The target is the bacterial small ribosomal subunit protein bS18.

Target sequence: MNKMPTTPRKEAPRGRAKSRTECKVCEHDLMLTYKQPDELKRYMNKLGKILPRRASRLCAKHQRQLSREVKRARKMALLPYEVEP

Starting nanobody, numbered sequentially along the chain: QVQLQESGGGLVQAGGSLRLSCAKSGRLSSNYSMGWFRQAPGKEREFVAAINWSSGGTNYADSVKGRFTILRDKGMNTAYLQMNSLEPEDTAVYYCAAPELLNGRVPTEIFWGQGTQVTVSS

Structure prediction before any mutation:
């Protein structure tokens, strides 16, 4: 039983299944929208900063969406801007 | 806690002007915008204008650009909405809004005033 030669030739497969499994927005079809600022706050820290991908655990697509929607919400006075410590 | 109190609403004829005020009391947070929203009967609440409290930068809904001006007075902790060239379609309850920053607790909600009625007659 040798599994290995499988060095990832099929390597093409990497990544996407992991992204959907790790990203809760993908996993549960959640919506990231400025119209629901309470949901966006889950991805912000106490200083008002948007969490980086490692902390948000979102895939790249949804991290970009998160960033866009948080910035929209800030401009519309629905979420705060960052503060300095 | 933050409290917002709107004033300045009323009845005005089309083409007229009103100035709304939103006084903020309570503990001040750092950098955020204050904004105005409005809701007409049977319609969804819509964004009108917002001003960045520290920089003074403004944003307006397309439907009010050129007619409405948002201003702030940091010394009085008050935002103003100068509404000119009013149209019957501007009739709505106008709400002031300000978000609060998280400080290690569950984020507080957006603070909303109680609203002030603006009625524009033909």
């Amino acid at each position: 039983m040798n599994k290995m030669p499988t060095t990832p030739r099929k390597e093409a497969p990497r990544g996407r299944a992991k992204s959907r499994t790790e990203c809760k927005v993908c996993e549960h079809d959640l919506m990231l929208t400025y119209k629901q600022p309470d949901e966006l706050k889950r991805y912000m820290n106490k200083l008002g900063k948007i969490l980086p991908r490692r902390a948000s655990r979102l895939c790249a697509k949804h991290q970009r969406q998160l960033s866009r929607e948080v910035k929209r919400a800030r401009k519309m006075a629905l979420l705060p801007y960052e503060v300095e410590p | 806690q933050v409290q917002l109190q709107e004033s300045g609403g009323g009845l005005v004829q089309a083409g007229g002007s009103l100035r709304l005020s939103c006084a903020k009391s309570g503990r001040l947070s750092s950098n955020y915008s204050m904004g105005w929203f409005r809701q007409a009967p049977g319609k969804e609440r819509e964004f009108v204008a917002a001003i960045n409290w520290s920089s003074g930068g403004t944003n307006y809904a397309d439907s009010v650009k050129g007619r409405f001006t948002i201003l702030r007075d940091k010394g009085m902790n008050t935002a103003y909405l100068q509404m000119n060239s009013l149209e019957p379609e501007d009739t709505a309850v106008y709400y002031c809004a300000a978000p609060e920053l998280l400080n290690g607790r569950v984020p507080t909600e957006i603070f909303w005033g109680q609203g002030t009625q603006v009625t524009v007659s033909s």

All structures and outcomes here are computed predictions about the interface, and none comes from a laboratory measurement.

## Variant 1: S33V, E100V, T108E

In the starting binder, the first baseline, CDR1 Ser33 rests against target Ala77. In CDR3, Glu100 has no steady contact and Thr108 hydrogen-bonds through its backbone to target Lys41. The combination is predicted to be harmful. No reliable pose emerges, so the loss cannot be traced to one substitution.

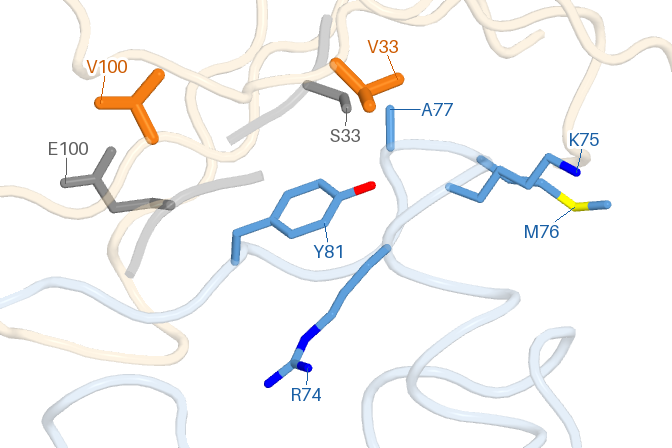
S33V and E100V near target Met76, Ala77 and Tyr81, with old side chains gray, new ones orange and target residues blue. Throughout, dashed lines are the polar contacts of just the one model drawn; only those that persist from model to model count as bonds in the text.

## Variant 2: A98Q

Binder Ala98, in CDR3, has no lasting contact with the target. Glutamine here is predicted to be harmless, leaving the design about level. It finds no partner either, which probably explains the neutral result, and the baseline keeps alanine.

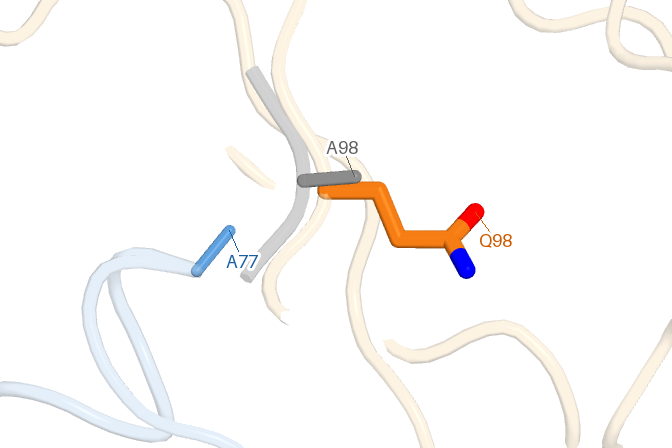
A98Q beside target Ala77.

## Variant 3: N52R, N103S, V106D

Binder Asn52 (CDR2) grazes target Tyr81, while in CDR3 Asn103 grazes target Lys46 and Val106 has no steady partner. Together the substitutions are predicted to be very helpful, and all three enter the baseline.

Arg52 now packs against target Tyr81, Asp106 lightly touches target Lys46, and Ser103 makes no steady contact. Arginine's long side chain and flat, charged tip suit an aromatic ring, and aspartate may complement the nearby lysines, although neither effect is isolated.

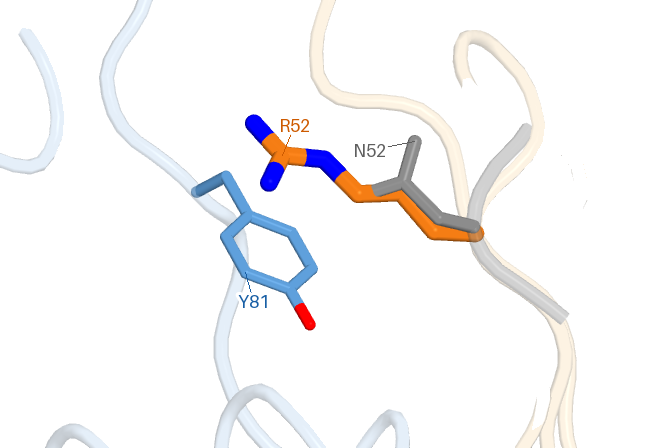
N52R beside target Tyr81.

## Variant 4: R52I, P99F, P107D

Binder Arg52 lies against target Tyr81. In CDR3, Pro99 nestles into the target loop from Ala77 to Pro80, and Pro107 touches target Lys41. The prediction is that replacing them is severely harmful. The complex cannot be placed with confidence, perhaps because losing both prolines loosens CDR3 while isoleucine lacks arginine's reach.

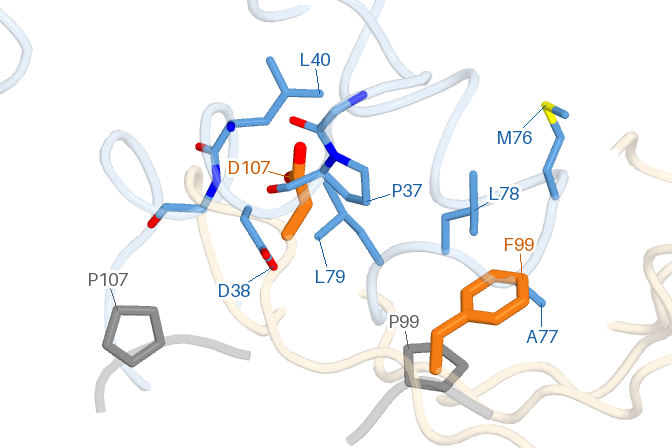
P99F and P107D, overlaid on the earlier pose, near target Lys41 and Ala77 to Leu79.

## Variant 5: N31Y, A50I, R52M

Binder Asn31 (CDR1) contacts target Tyr81 and Glu82, Ala50 (CDR2) contacts target Met76, and Arg52 contacts target Tyr81. This set is predicted to be highly harmful. With no dependable pose, crowding by the larger residues at 31 and 50 and loss of the arginine remain only possible causes.

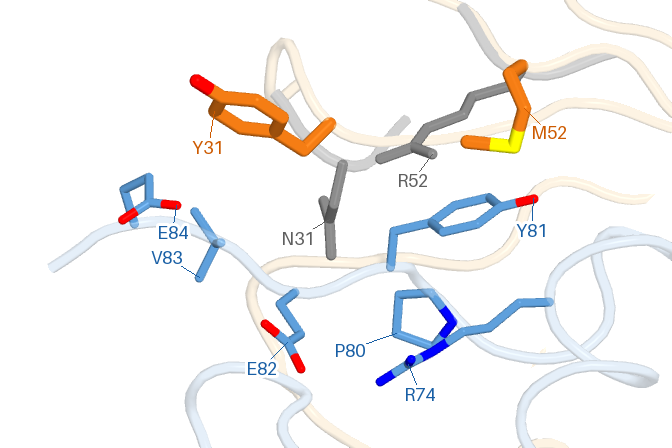
N31Y and R52M, overlaid on the earlier pose, near target Tyr81 and Glu82.

## Variant 6: G35R, A97N, I110A

Binder Gly35 (CDR1) and Ala97 (CDR3) just brush target Ala77, and Ile110 (CDR3) packs against target Pro37 and Leu78. Changing all three is predicted to be very harmful, and no clear binding mode remains. Larger polar residues may not fit near target Ala77, while alanine at 110 offers less nonpolar surface.

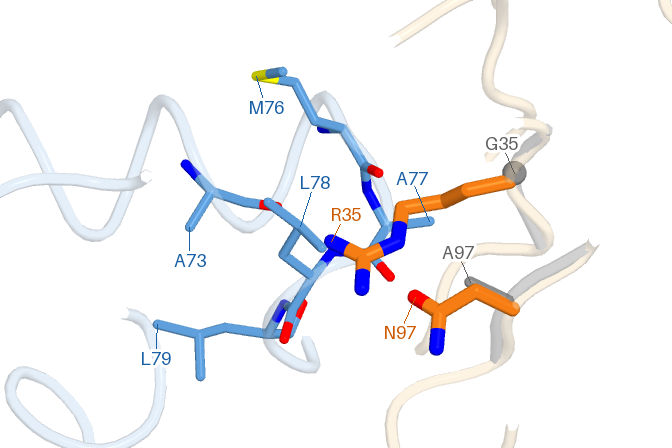
G35R and A97N, overlaid on the earlier pose, near target Met76, Ala77 and Leu78.

## Variant 7: I110V

Binder Ile110 spans target Pro37 and Leu78. Shortening it to valine is predicted to be harmful. Val110 keeps Leu78 but loses Pro37, binder Pro107 moves from target Lys41 to Lys46, and binder Thr108 picks up target Leu79. Valine is probably too small to fill this nonpolar site well.

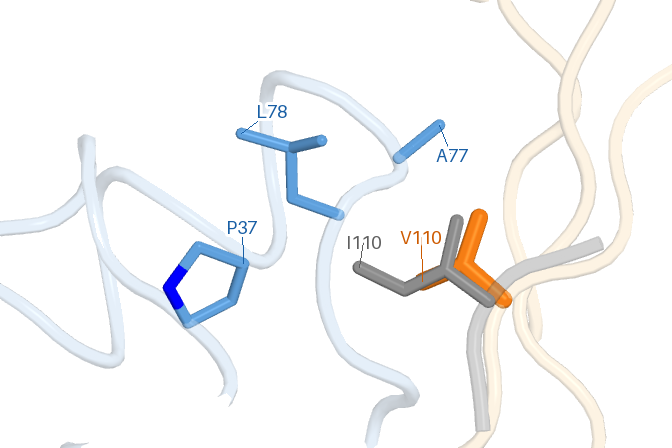
I110V with target Pro37, Ala77 and Leu78.

## Variant 8: P99V

Binder Pro99 contacts target Ala77, Leu78, Leu79 and Pro80. Valine in its place is predicted to be harmful. Of these partners only Leu78 remains, and the pose shifts. Binder Ser33 gains a hydrogen bond to the backbone of target Ala77, and the framework reaches target Gln36 and Pro37, but binder Asn31 and Arg52 leave target Tyr81 and binder Ala50 leaves target Met76. Proline's compact, rigid ring appears to set the alignment of the wider interface.

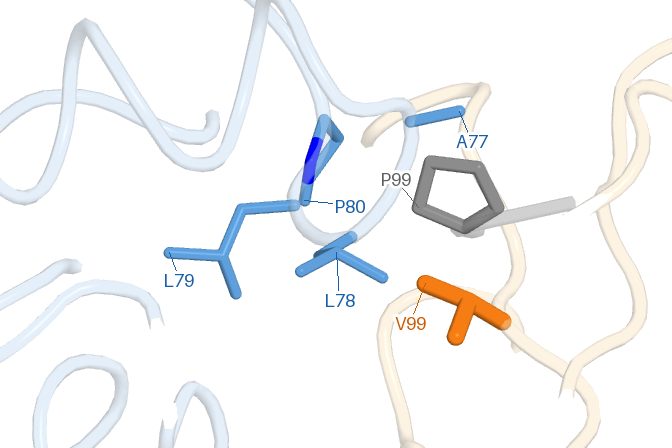
P99V against target Ala77 to Pro80.

## Variant 9: P99W

The same binder proline, seated against target Ala77 to Pro80, becomes tryptophan. On its own, this substitution is predicted to be severely harmful. No trustworthy pose is found. Since the much smaller valine also fares poorly, the site probably needs proline's shape and backbone constraint, with bulk an added penalty.

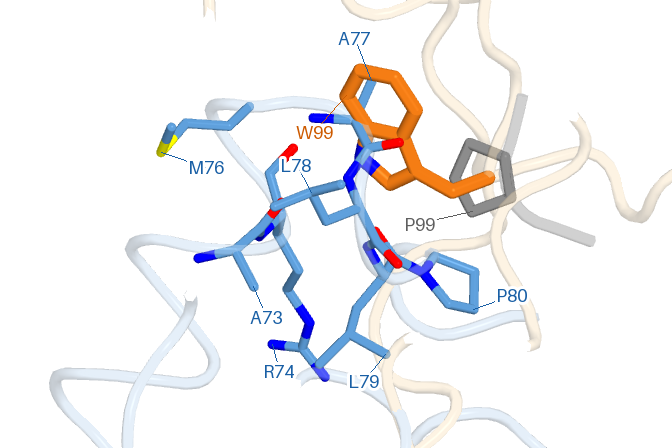
P99W, overlaid on the earlier pose, against target Ala77 to Pro80.

## Variant 10: M34D, R52M, R105Q

Binder Met34 (CDR1) skims target Ala77, Arg52 packs against target Tyr81, and Arg105 (CDR3) has no steady partner. The variant is predicted to be strongly harmful, and its placement is uncertain. The methionine normally points into a nanobody's core, so a charge there could disturb the fold, though losing Arg52 may also matter.

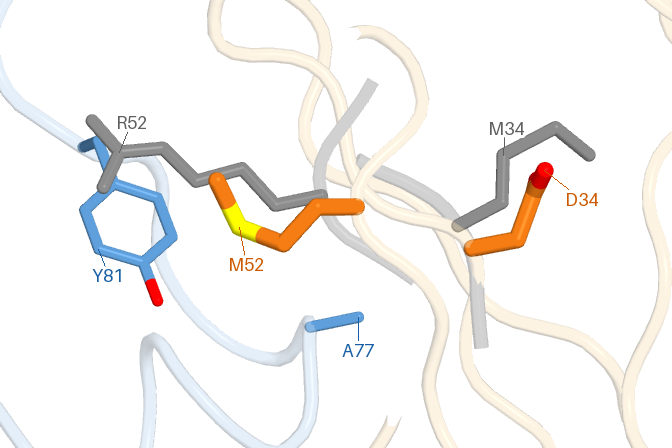
R52M and M34D with target Tyr81 and Ala77.

## Variant 11: R52F, N59Y, G104E

Besides binder Arg52 on target Tyr81, this variant alters Asn59 (CDR2), which packs against target Lys75 and hydrogen-bonds to its backbone, and Gly104 (CDR3), which grazes target Lys46. The result is predicted to be very harmful. No convincing pose forms. Tyrosine may be too long to reproduce the asparagine's hydrogen bond, but the other substitutions could equally be responsible.

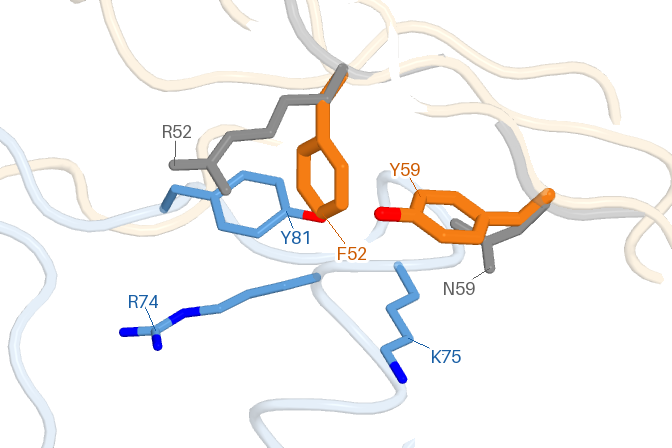
R52F and N59Y, overlaid on the earlier pose, near target Lys75 and Tyr81.

## Variant 12: P99Y, R105Q, T108K

Binder Pro99 sits against target Ala77 to Pro80, Arg105 lacks a steady contact, and Thr108 touches target Pro80 while its backbone bonds to target Lys41. These substitutions are predicted to be highly harmful, leaving no reliable pose. That fits the earlier losses at position 99, and a lysine near target Lys41 might add repulsion.

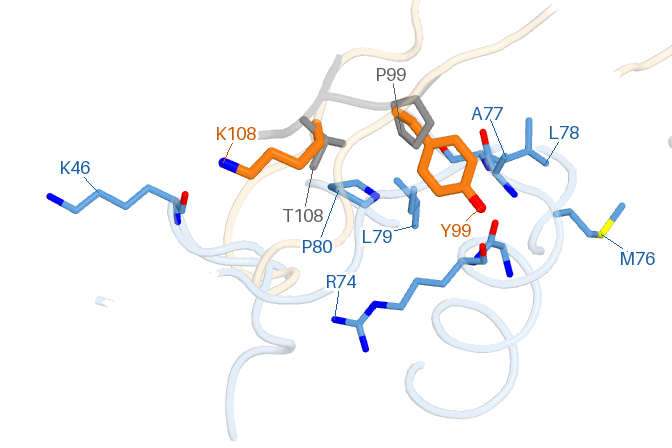
P99Y and T108K, overlaid on the earlier pose, near target Lys46 and Ala77 to Pro80.

## Variant 13: T108I

Binder Thr108 contributes a backbone hydrogen bond to target Lys41 and contact with target Pro80. Isoleucine is predicted to be helpful and joins the baseline.

Ile108 keeps both interactions and adds packing against target Lys41 and Met44. Nearby, binder Asp106 forms a salt bridge with target Lys41, Leu101 reaches target Gly48, and Pro107 trades target Lys41 for Lys46. Isoleucine retains threonine's branched shape but replaces the hydroxyl with hydrocarbon, which likely suits methionine, proline and the lysine's nonpolar stem.

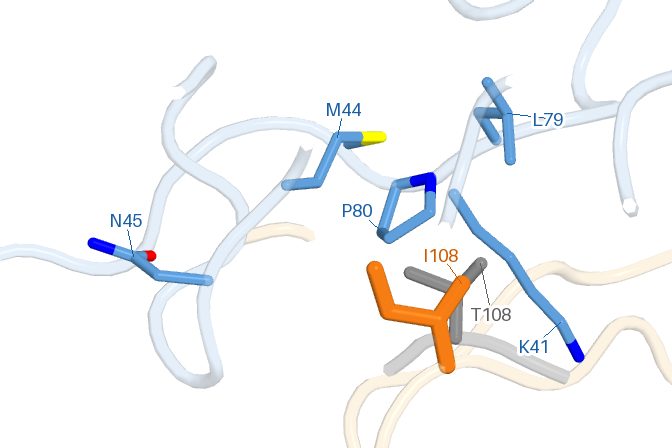
T108I among target Lys41, Met44 and Pro80.

## Variant 14: R52L, P99F, I110L

In the baseline, binder Arg52 meets target Tyr81, Pro99 meets target Ala77 to Pro80, and Ile110 meets target Leu78. Substituting all three is predicted to be severely harmful. The pose is unresolved, and loss of Pro99 is a leading suspect given the single substitutions there.

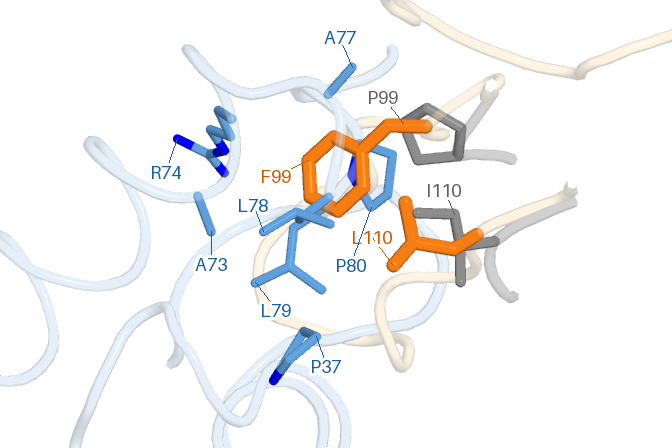
P99F and I110L, overlaid on the earlier pose, near target Pro37 and Ala77 to Pro80.

## Variant 15: S29L, S55T, I110L

Binder Ser29 (CDR1) and Ser55 (CDR2) have no steady target contacts, while Ile110 packs against target Leu78. This combination is predicted to be helpful, and it becomes the baseline. Leu110 still contacts target Leu78, and Leu29 and Thr55 gain no partners, so the contacts do not explain the improvement. Leucine is at least tolerated at 110 in this setting.

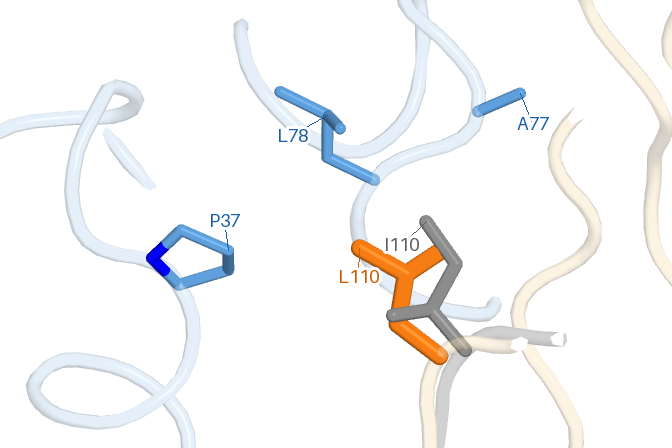
I110L with target Pro37, Ala77 and Leu78.

## Variant 16: L101Y, D106P, L110Y

In CDR3, binder Leu101 packs against target Leu47, Gly48 and Pro80, Asp106 pairs with target Lys41, and Leu110 touches target Leu78. The change is predicted to be very harmful.

Tyr101 contacts target Val83 instead, and Pro106 exchanges the salt bridge for target Leu47 and Val83. Tyr110 reaches target Pro37 and Leu79 and hydrogen-bonds to the Leu78 backbone. The pose shifts, and binder Ala50, Arg52 and Asn59 lose their hold on target Met76, Tyr81 and Lys75. The new contacts apparently cannot compensate for displacing CDR2.

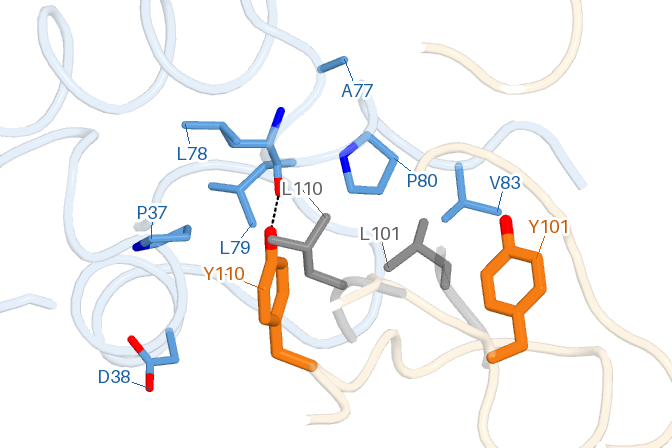
L110Y and L101Y near target Pro37, Leu78, Pro80 and Val83.

## Final design

Variant 15 is the best overall, carrying S29L, N52R, S55T, N103S, V106D, T108I and I110L. It is predicted to be far better than the start, with a confidently modelled interface.

Final sequence: QVQLQESGGGLVQAGGSLRLSCAKSGRLLSNYSMGWFRQAPGKEREFVAAIRWSTGGTNYADSVKGRFTILRDKGMNTAYLQMNSLEPEDTAVYYCAAPELLSGRDPIELFWGQGTQVTVSS

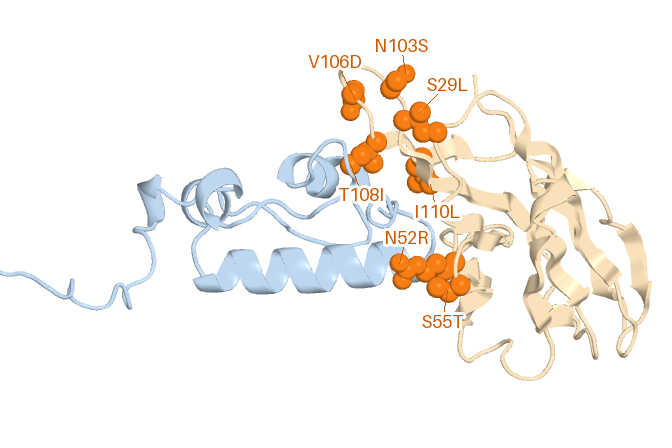
The final complex, with the target pale blue, the binder pale orange and side chains that differ from the start as orange spheres.

## What the target favors

The predictions favor close nonpolar packing along target Met76 to Tyr81. Binder Pro99 is central, with Leu101 against target Leu47, Gly48 and Pro80. Position 108 suits isoleucine, which covers target Lys41, Met44 and Pro80. Position 110 suits leucine or isoleucine against target Leu78, which framework Phe37 and Trp112 also contact. Binder Phe37, Phe47 and the small Ala50 meet target Met76, and Tyr32 lies along target Pro80 to Val83.

Polar contacts complete the modelled interface: binder Asp106 with target Lys41, Asn59 with the target Lys75 backbone, and Ser54 with target Glu84. Arginine appears preferred at binder position 52 against target Tyr81, though it is never tested alone.

The predictions most clearly disfavor replacing Pro99 or shortening position 110 to valine. With less certainty, they also disfavor charged residues at 108, larger polar residues near target Ala77, and combinations that pull CDR2 away from the target.